The surface covered by this binder lies on ribosome-binding factor A from an unclassified cyanobacterium. It takes in one side of an early helix, a neighbouring stretch of β-sheet, and a helix near the C-terminus that is rich in leucine and isoleucine. The binder is a 70-residue miniprotein with three helices.

The target sequence is: MANSRRIEKVSSLIKREVSQMLINEIKDDRVGAGMVSITHVEVSGDLQHAKVFVSIYGTSEAKKETMEGLKACTSFVRRSLGQKINLRHTPEIRFMEDSSLEKGDQLIQLINRITPLEEEEVGAEE

The starting binder sequence is: SDKLIKKLALFFLNYDGEVEPDVAETFAENIFQWVYKKFKKQGDGSDEEAKEKAEKLIEKALKILIKQQQ

All structures here are computed, and every effect on binding is a judgement drawn from a model's assessment of the interface, not a measurement. Mutations are always in the binder. Each design is made from, and compared with, the best one so far, called the reference.

What happens when the starting binder takes Lys60Glu?

Predicted binding is essentially unchanged, and the starting binder remains the reference. Lysine and glutamate at this third-helix position both rest against the target's Ile114, which suggests that charge matters little to the contact.

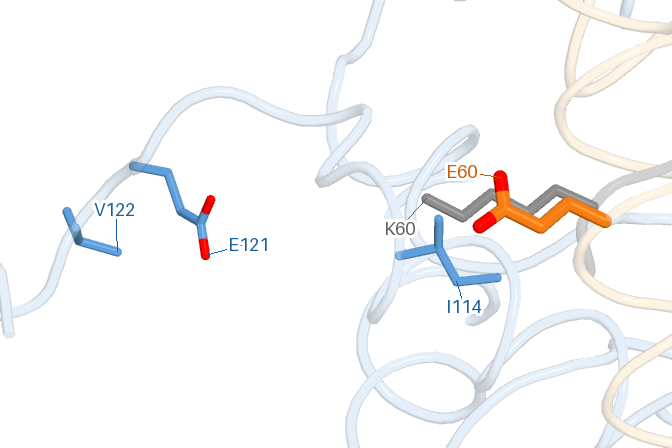
Lys60Glu is shown near target Ile114, Glu121 and Val122, with the old side chain gray, the new one orange and target residues blue. Throughout, dashed lines are the polar contacts of just the one model drawn; the discussion ignores those that don't recur across predictions.

What do Glu55Val and Gln69Asn do together?

The design is predicted to bind about as tightly as the reference, and neither mutation is kept. Both lie in the third helix, where position 55 makes no lasting contact before or after. Asn69 forms a hydrogen bond to the target's Lys103, which glutamine only grazes, but the pair brings no evident benefit.

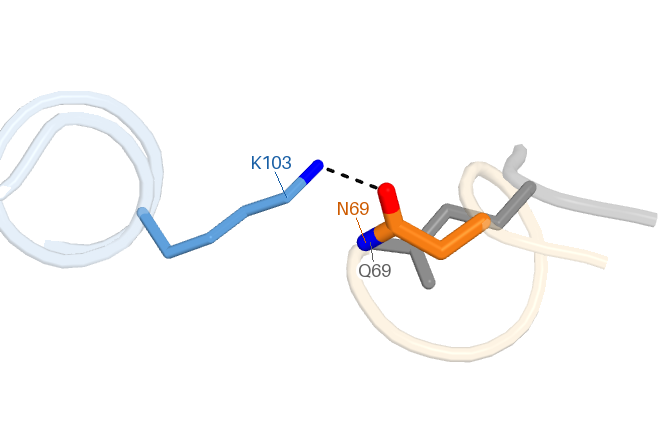
Gln69Asn is shown beside target Lys103.

How does the binder fare with Phe27Ile and Trp34Lys?

It is predicted to bind much more weakly, so both are dropped. In the reference's second helix, Phe27 lies against target Met35, Tyr57 and Gly104. Trp34 hydrogen-bonds to the backbone of target Gly32 and Gly34 and covers a patch including Met35, Ile108 and Ile111. The variant cannot be placed reliably. Taking two aromatic side chains off this largely nonpolar surface is a likely cause, though their shares cannot be separated.

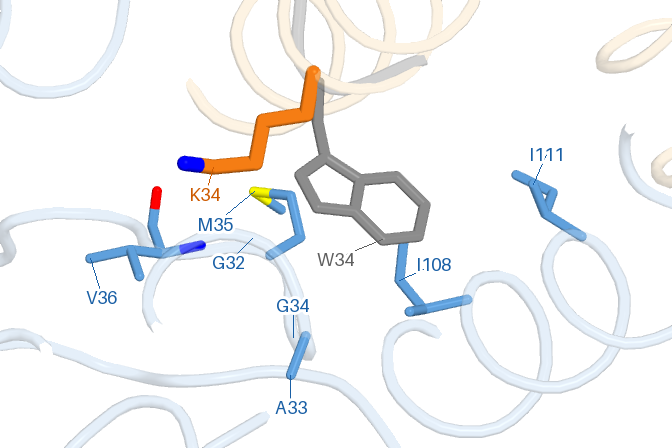
Trp34Lys is laid onto the reference pose, near target Gly32, Gly34, Met35 and Ile108.

What comes of Leu62Tyr with Ile64Phe?

Much weaker binding is predicted, and the reference stands. In the third helix, Leu62 skims the target's Leu107 and Ile64 sits against its Leu110. The larger rings may fit poorly, but the variant's position is too uncertain to show how.

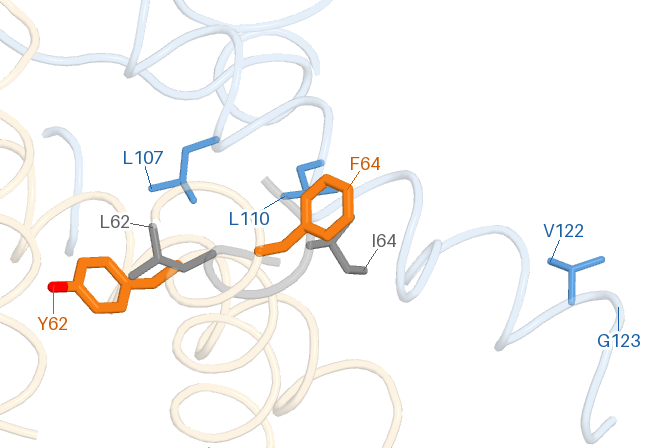
Ile64Phe and Leu62Tyr are shown with target residues including Leu107 and Leu110.

And if Asn30Leu is paired with Ile64Asn?

This design is also predicted to bind far more weakly and is set aside. Asn30, in the second helix, touches target Met35 and hydrogen-bonds to Ser37. Leucine's side chain cannot make that bond, and asparagine at 64 is a less natural partner for target Leu110. Either could matter, but no dependable structure emerges to decide.

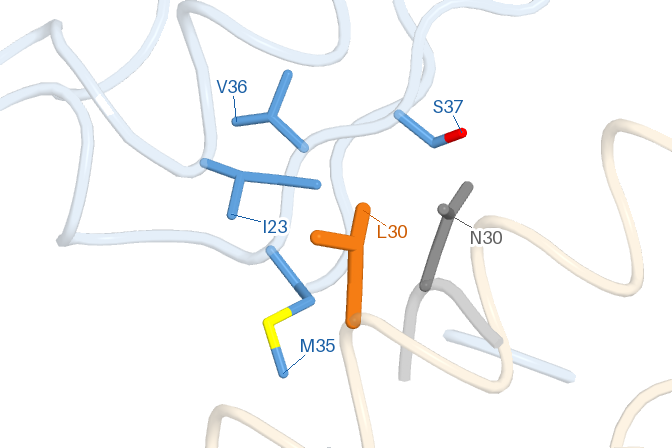
Asn30Leu is shown among target Ile23, Met35, Val36 and Ser37.

What is the effect of Thr26Asn and Lys38Arg?

The pair is predicted to bind much more tightly, and this design becomes the reference. Both are in the second helix. Thr26 has no steady partner, whereas Asn26 comes just within reach of target Ser19, Ile23, Ser37 and Ile38. Arg38 hydrogen-bonds to target Asn112, which lysine only brushes. Elsewhere, binder Glu29 gains contact with target Ile23, while binder Asn30 loses Met35. Better polar pairing plausibly helps, though neither mutation can be credited alone.

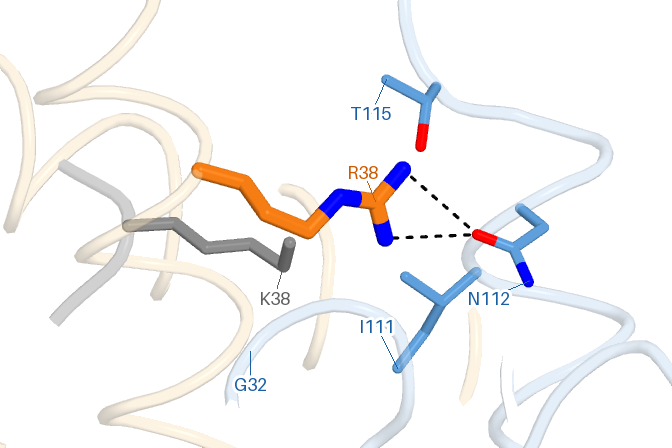
Lys38Arg is shown with target Gly32, Ile111, Asn112 and Thr115.

Where do Asn30Met, Lys37Arg and Lys60Glu lead?

They give a design predicted to bind far more weakly, and none is retained. In the reference, Asn30 hydrogen-bonds to target Ser37 and the Val36 backbone, Lys37 bonds to the backbone of target Ile23, and Lys60 meets target Ile114. The variant has no trustworthy placement, so its contacts cannot identify the cause. Lys60Glu was neutral alone, which points tentatively to the other mutations or the combination.

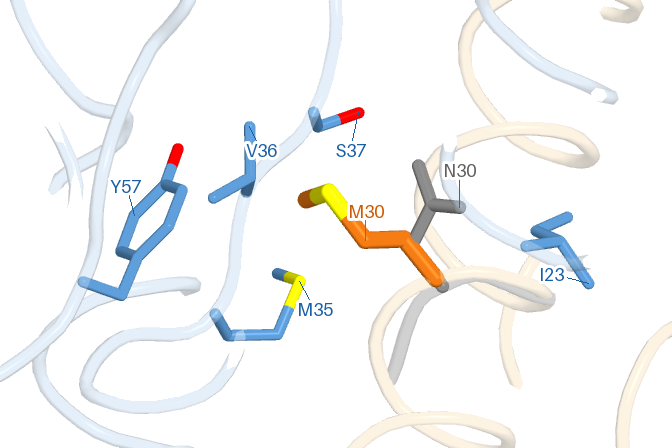
Asn30Met is overlaid on the reference pose, beside target Ile23, Met35, Val36, Ser37 and Tyr57.

How do Ile31Phe, Leu57Phe and Ile64Glu compare with the reference?

Binding is predicted to be much weaker, and the design is discarded. Phe31, in the second helix, adds target Ile111 to its contacts with Met35 and Ile108. Phe57, in the third, trades target Ile114 for Leu117, and Glu64 moves from target Leu110 to Ile114. Binder Val35 loses Ile111, and binder Arg38 loses its bond to Asn112. Added bulk and charge may shift the fit along the target's C-terminal helix.

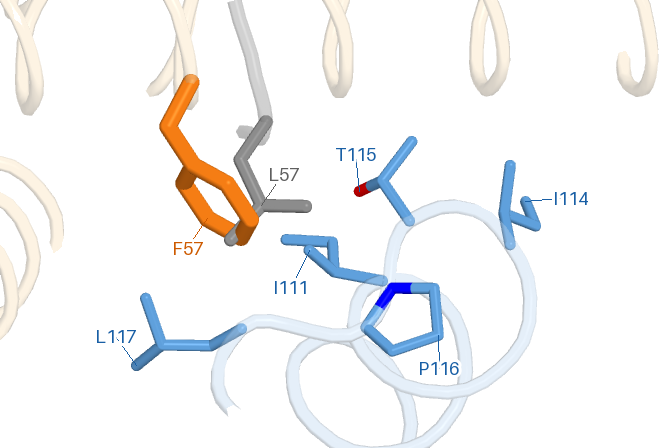
Leu57Phe is shown near target Ile111, Ile114, Thr115 and Leu117.

What about Phe12Leu, Asn30Met and Ile31Thr?

This combination is predicted to bind more tightly and is carried forward as the reference. Met30 exchanges asparagine's hydrogen bonds for nonpolar contact with target Leu22, Ile23 and Val36. Leu12, in the first helix, keeps target Lys103 but gives up Gly104 and Leu107, while Thr31 draws back from target Met35 and Ile108. Binder Asn26 gains a hydrogen bond to target Ser37. Asn30Met also appeared in a much poorer design, so its value may depend on the accompanying mutations.

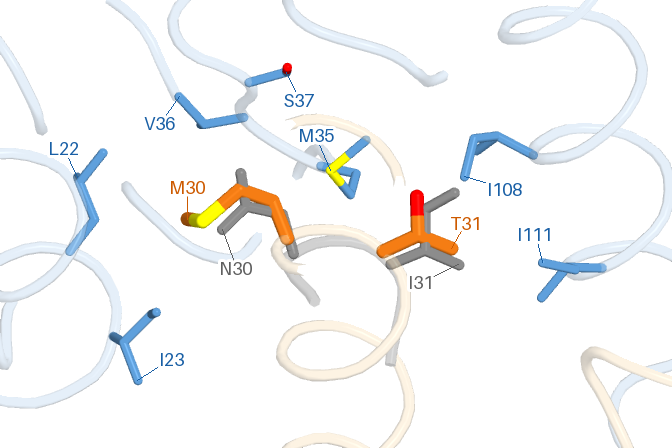
Asn30Met and Ile31Thr are shown with target Leu22, Ile23, Met35, Val36 and Ile108.

What follows from Tyr15Phe, Val35Ala and Leu57Met?

The design is predicted to bind more weakly and goes no further. Phe15, in the first helix, keeps tyrosine's contact with target Lys103, and Met57 adds target Ile111 to Ile114 and Thr115. In the second helix, however, Ala35 no longer reaches Ile111, and binder Trp34 touches that residue but loses its bond to target Gly34. These losses may outweigh the gains.

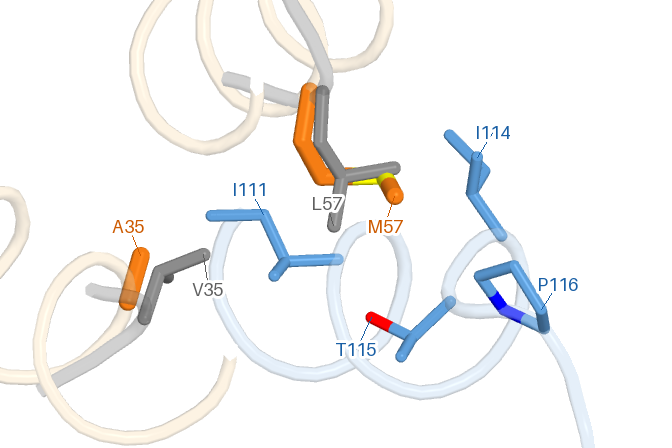
Leu57Met and Val35Ala are shown beside target Ile111, Ile114, Thr115 and Pro116.

What does Asn26Val do by itself?

With this mutation the binder is predicted to bind far more weakly, so asparagine stays. In the reference, Asn26 hydrogen-bonds to target Ser19, Ser37 and the backbone of Ile38. Valine makes only glancing contact there. An amide can both donate and accept hydrogen bonds, which probably suits this polar site between helix and strand.

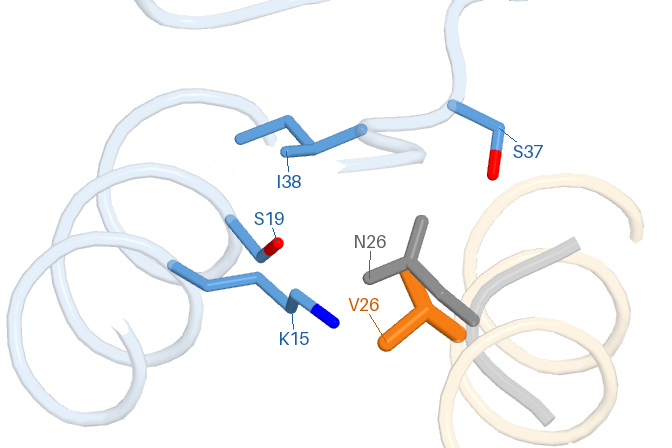
Asn26Val is shown among target Lys15, Ser19, Ser37 and Ile38.

How does Asp16Glu affect the binder?

Tighter binding is predicted, making this the new reference. Asp16, in the loop after the first helix, has no stable target contact. Glu16 lies against target Leu101, Glu102 and Lys103 and hydrogen-bonds to the backbone of the last two. The extra methylene likely lets the carboxylate reach the start of the target helix, where exposed backbone NH groups favor a negative charge.

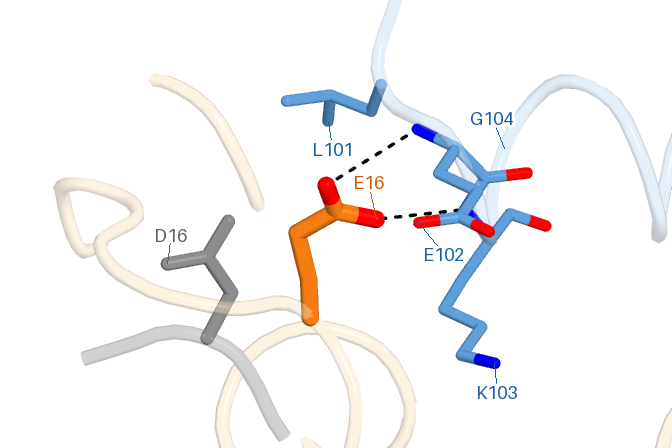
Asp16Glu is shown with target Leu101, Glu102, Lys103 and Gly104.

What results from Glu16Met, Met30Leu and Trp34Tyr?

The variant is predicted to bind much more weakly and is not adopted. Met16 touches target Leu101 and Lys103 without glutamate's backbone bonds. Leu30 keeps target Ile23 but swaps Leu22 and Val36 for Met35 and Ser37. Tyr34 bonds to target Asn112 instead of the Gly32 and Gly34 backbone. Losing backbone bonds at both sites is a plausible cause, though no mutation is isolated.

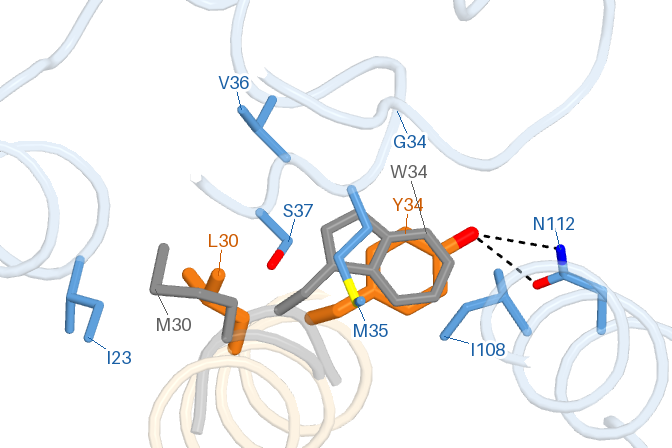
Trp34Tyr and Met30Leu are shown near target Ile23, Gly34, Met35, Ile108 and Asn112.

How about Glu16Asp with Val19Ser and Leu62Phe?

This design is predicted to bind more weakly, leaving the reference in place. Asp16 loses the backbone bonds, and both it and Ser19 in the same loop scarcely reach target Leu101, which their predecessors lie against. Phe62, like leucine, only skims target Leu107. The loop therefore seems the likelier source of the loss.

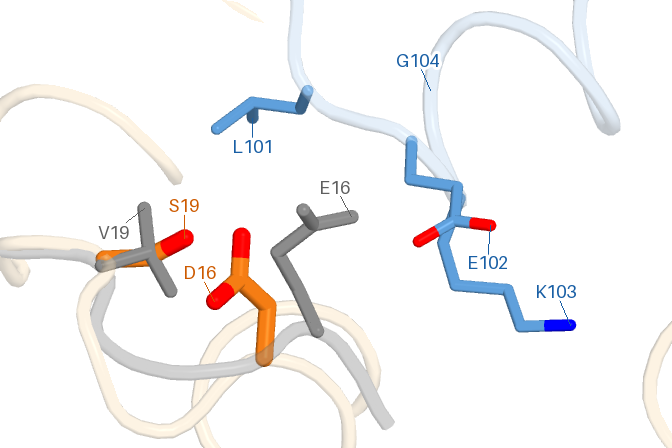
Glu16Asp and Val19Ser are shown beside target Leu101 through Gly104.

And Glu16Asp with Lys37Arg?

Weaker binding is again predicted, and neither is kept. Asp16 has no steady hold on the target. Arg37 preserves lysine's bond to the backbone of target Leu22 but loses both the bond and the packing with Ile23. Undoing Asp16Glu could account for the result, so arginine's own effect is unclear.

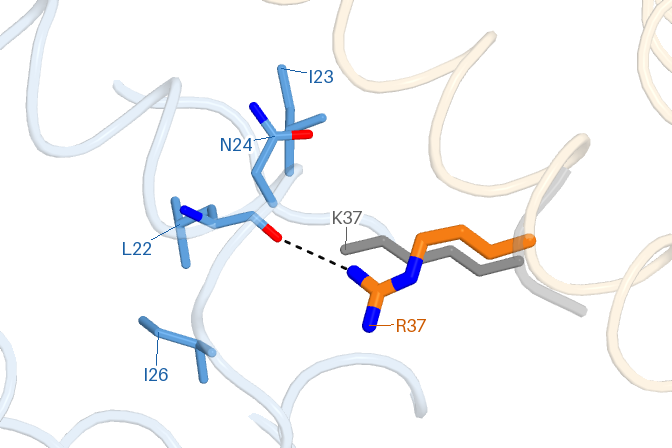
Lys37Arg is shown with target Leu22, Ile23, Asn24 and Ile26.

What happens with Glu16Arg and Arg38Phe?

The binder is predicted to bind more weakly, and the reference is unchanged. Arg16 keeps none of glutamate's contacts. Phe38 leans on target Thr115 in place of arginine's hydrogen bond to Asn112. Each mutation removes polar contact, and either may contribute.

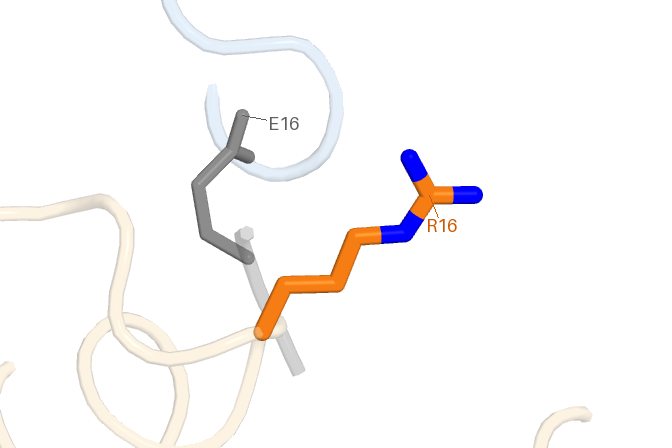
Glu16Arg is shown with the old binder laid onto the new pose and no target residue near enough to draw.

What does Glu16Ile do alone?

It yields a design predicted to bind far more weakly, so glutamate remains. Ile16 retains only target Leu101, and binder Phe11 and Leu12 both lose target Lys103. Glutamate's backbone bonds may thus also help hold the first helix against the target.

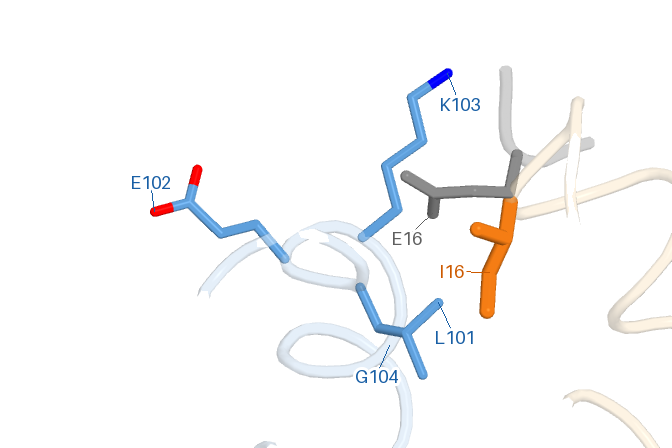
Glu16Ile is shown near target Leu101, Glu102, Lys103 and Gly104.

How does Lys60Arg fare?

Predicted binding stays about the same, and the mutation is not taken up. Arginine rests on target Ile114 as lysine does, and as glutamate did earlier. The aliphatic stem common to all three probably suffices.

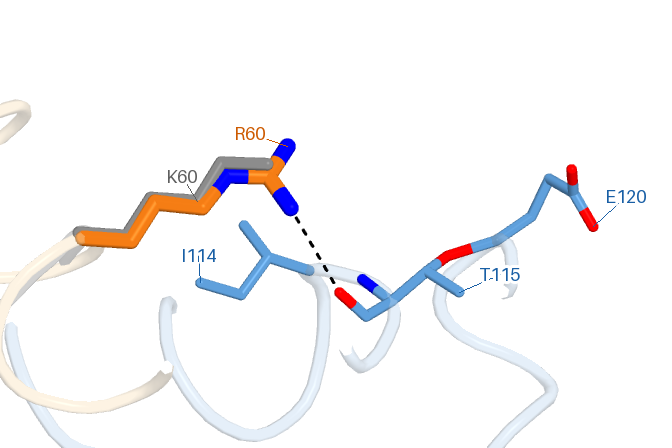
Lys60Arg is shown with target Ile114, Thr115 and Glu120.

Which design is best overall?

It is the one carrying Phe12Leu, Asp16Glu, Thr26Asn, Asn30Met, Ile31Thr and Lys38Arg. Its interface is modelled with confidence, and it is predicted to bind much more tightly than the starting binder.

Its sequence is: SDKLIKKLALFLLNYEGEVEPDVAENFAEMTFQWVYKRFKKQGDGSDEEAKEKAEKLIEKALKILIKQQQ

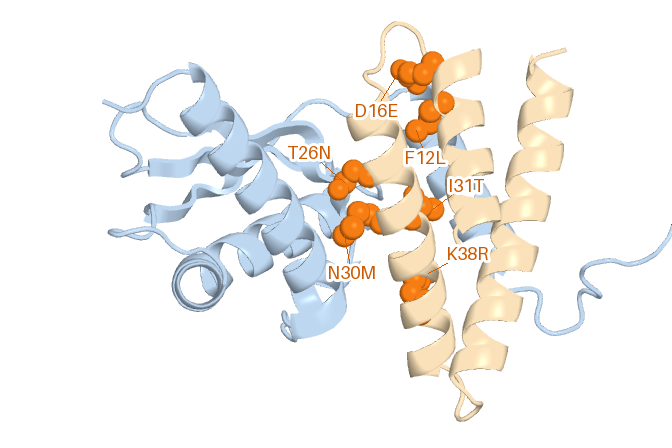
The whole final complex is shown with the target pale blue, the binder pale orange and the side chains that differ from the start as orange spheres.

So what does this target want from a binder?

The predictions favor a nonpolar centre flanked by well-placed hydrogen bonds. Single mutations give the clearest support to binder Asn26, whose amide meets target Ser19, Ser37 and Ile38, and binder Glu16, which reaches the backbone of target Glu102 and Lys103.

Evidence from combined mutations is less direct. It favors aromatic Phe27 and Trp34 over target Met35 and Ile108, and Met30, in company with Leu12 and Thr31, against target Leu22, Ile23 and Val36. It also supports aliphatic side chains at binder positions 19, 35 and 64, with Lys37 and Arg38 as hydrogen-bond donors. Binder position 60 tolerates either charge.

The predictions argue against shortening Glu16 or making position 16 or 26 nonpolar. They also counsel caution in replacing the central aromatics or adding bulky rings at binder positions 31, 57, 62 and 64, since every design that does so is expected to bind more weakly, even when it gains contacts.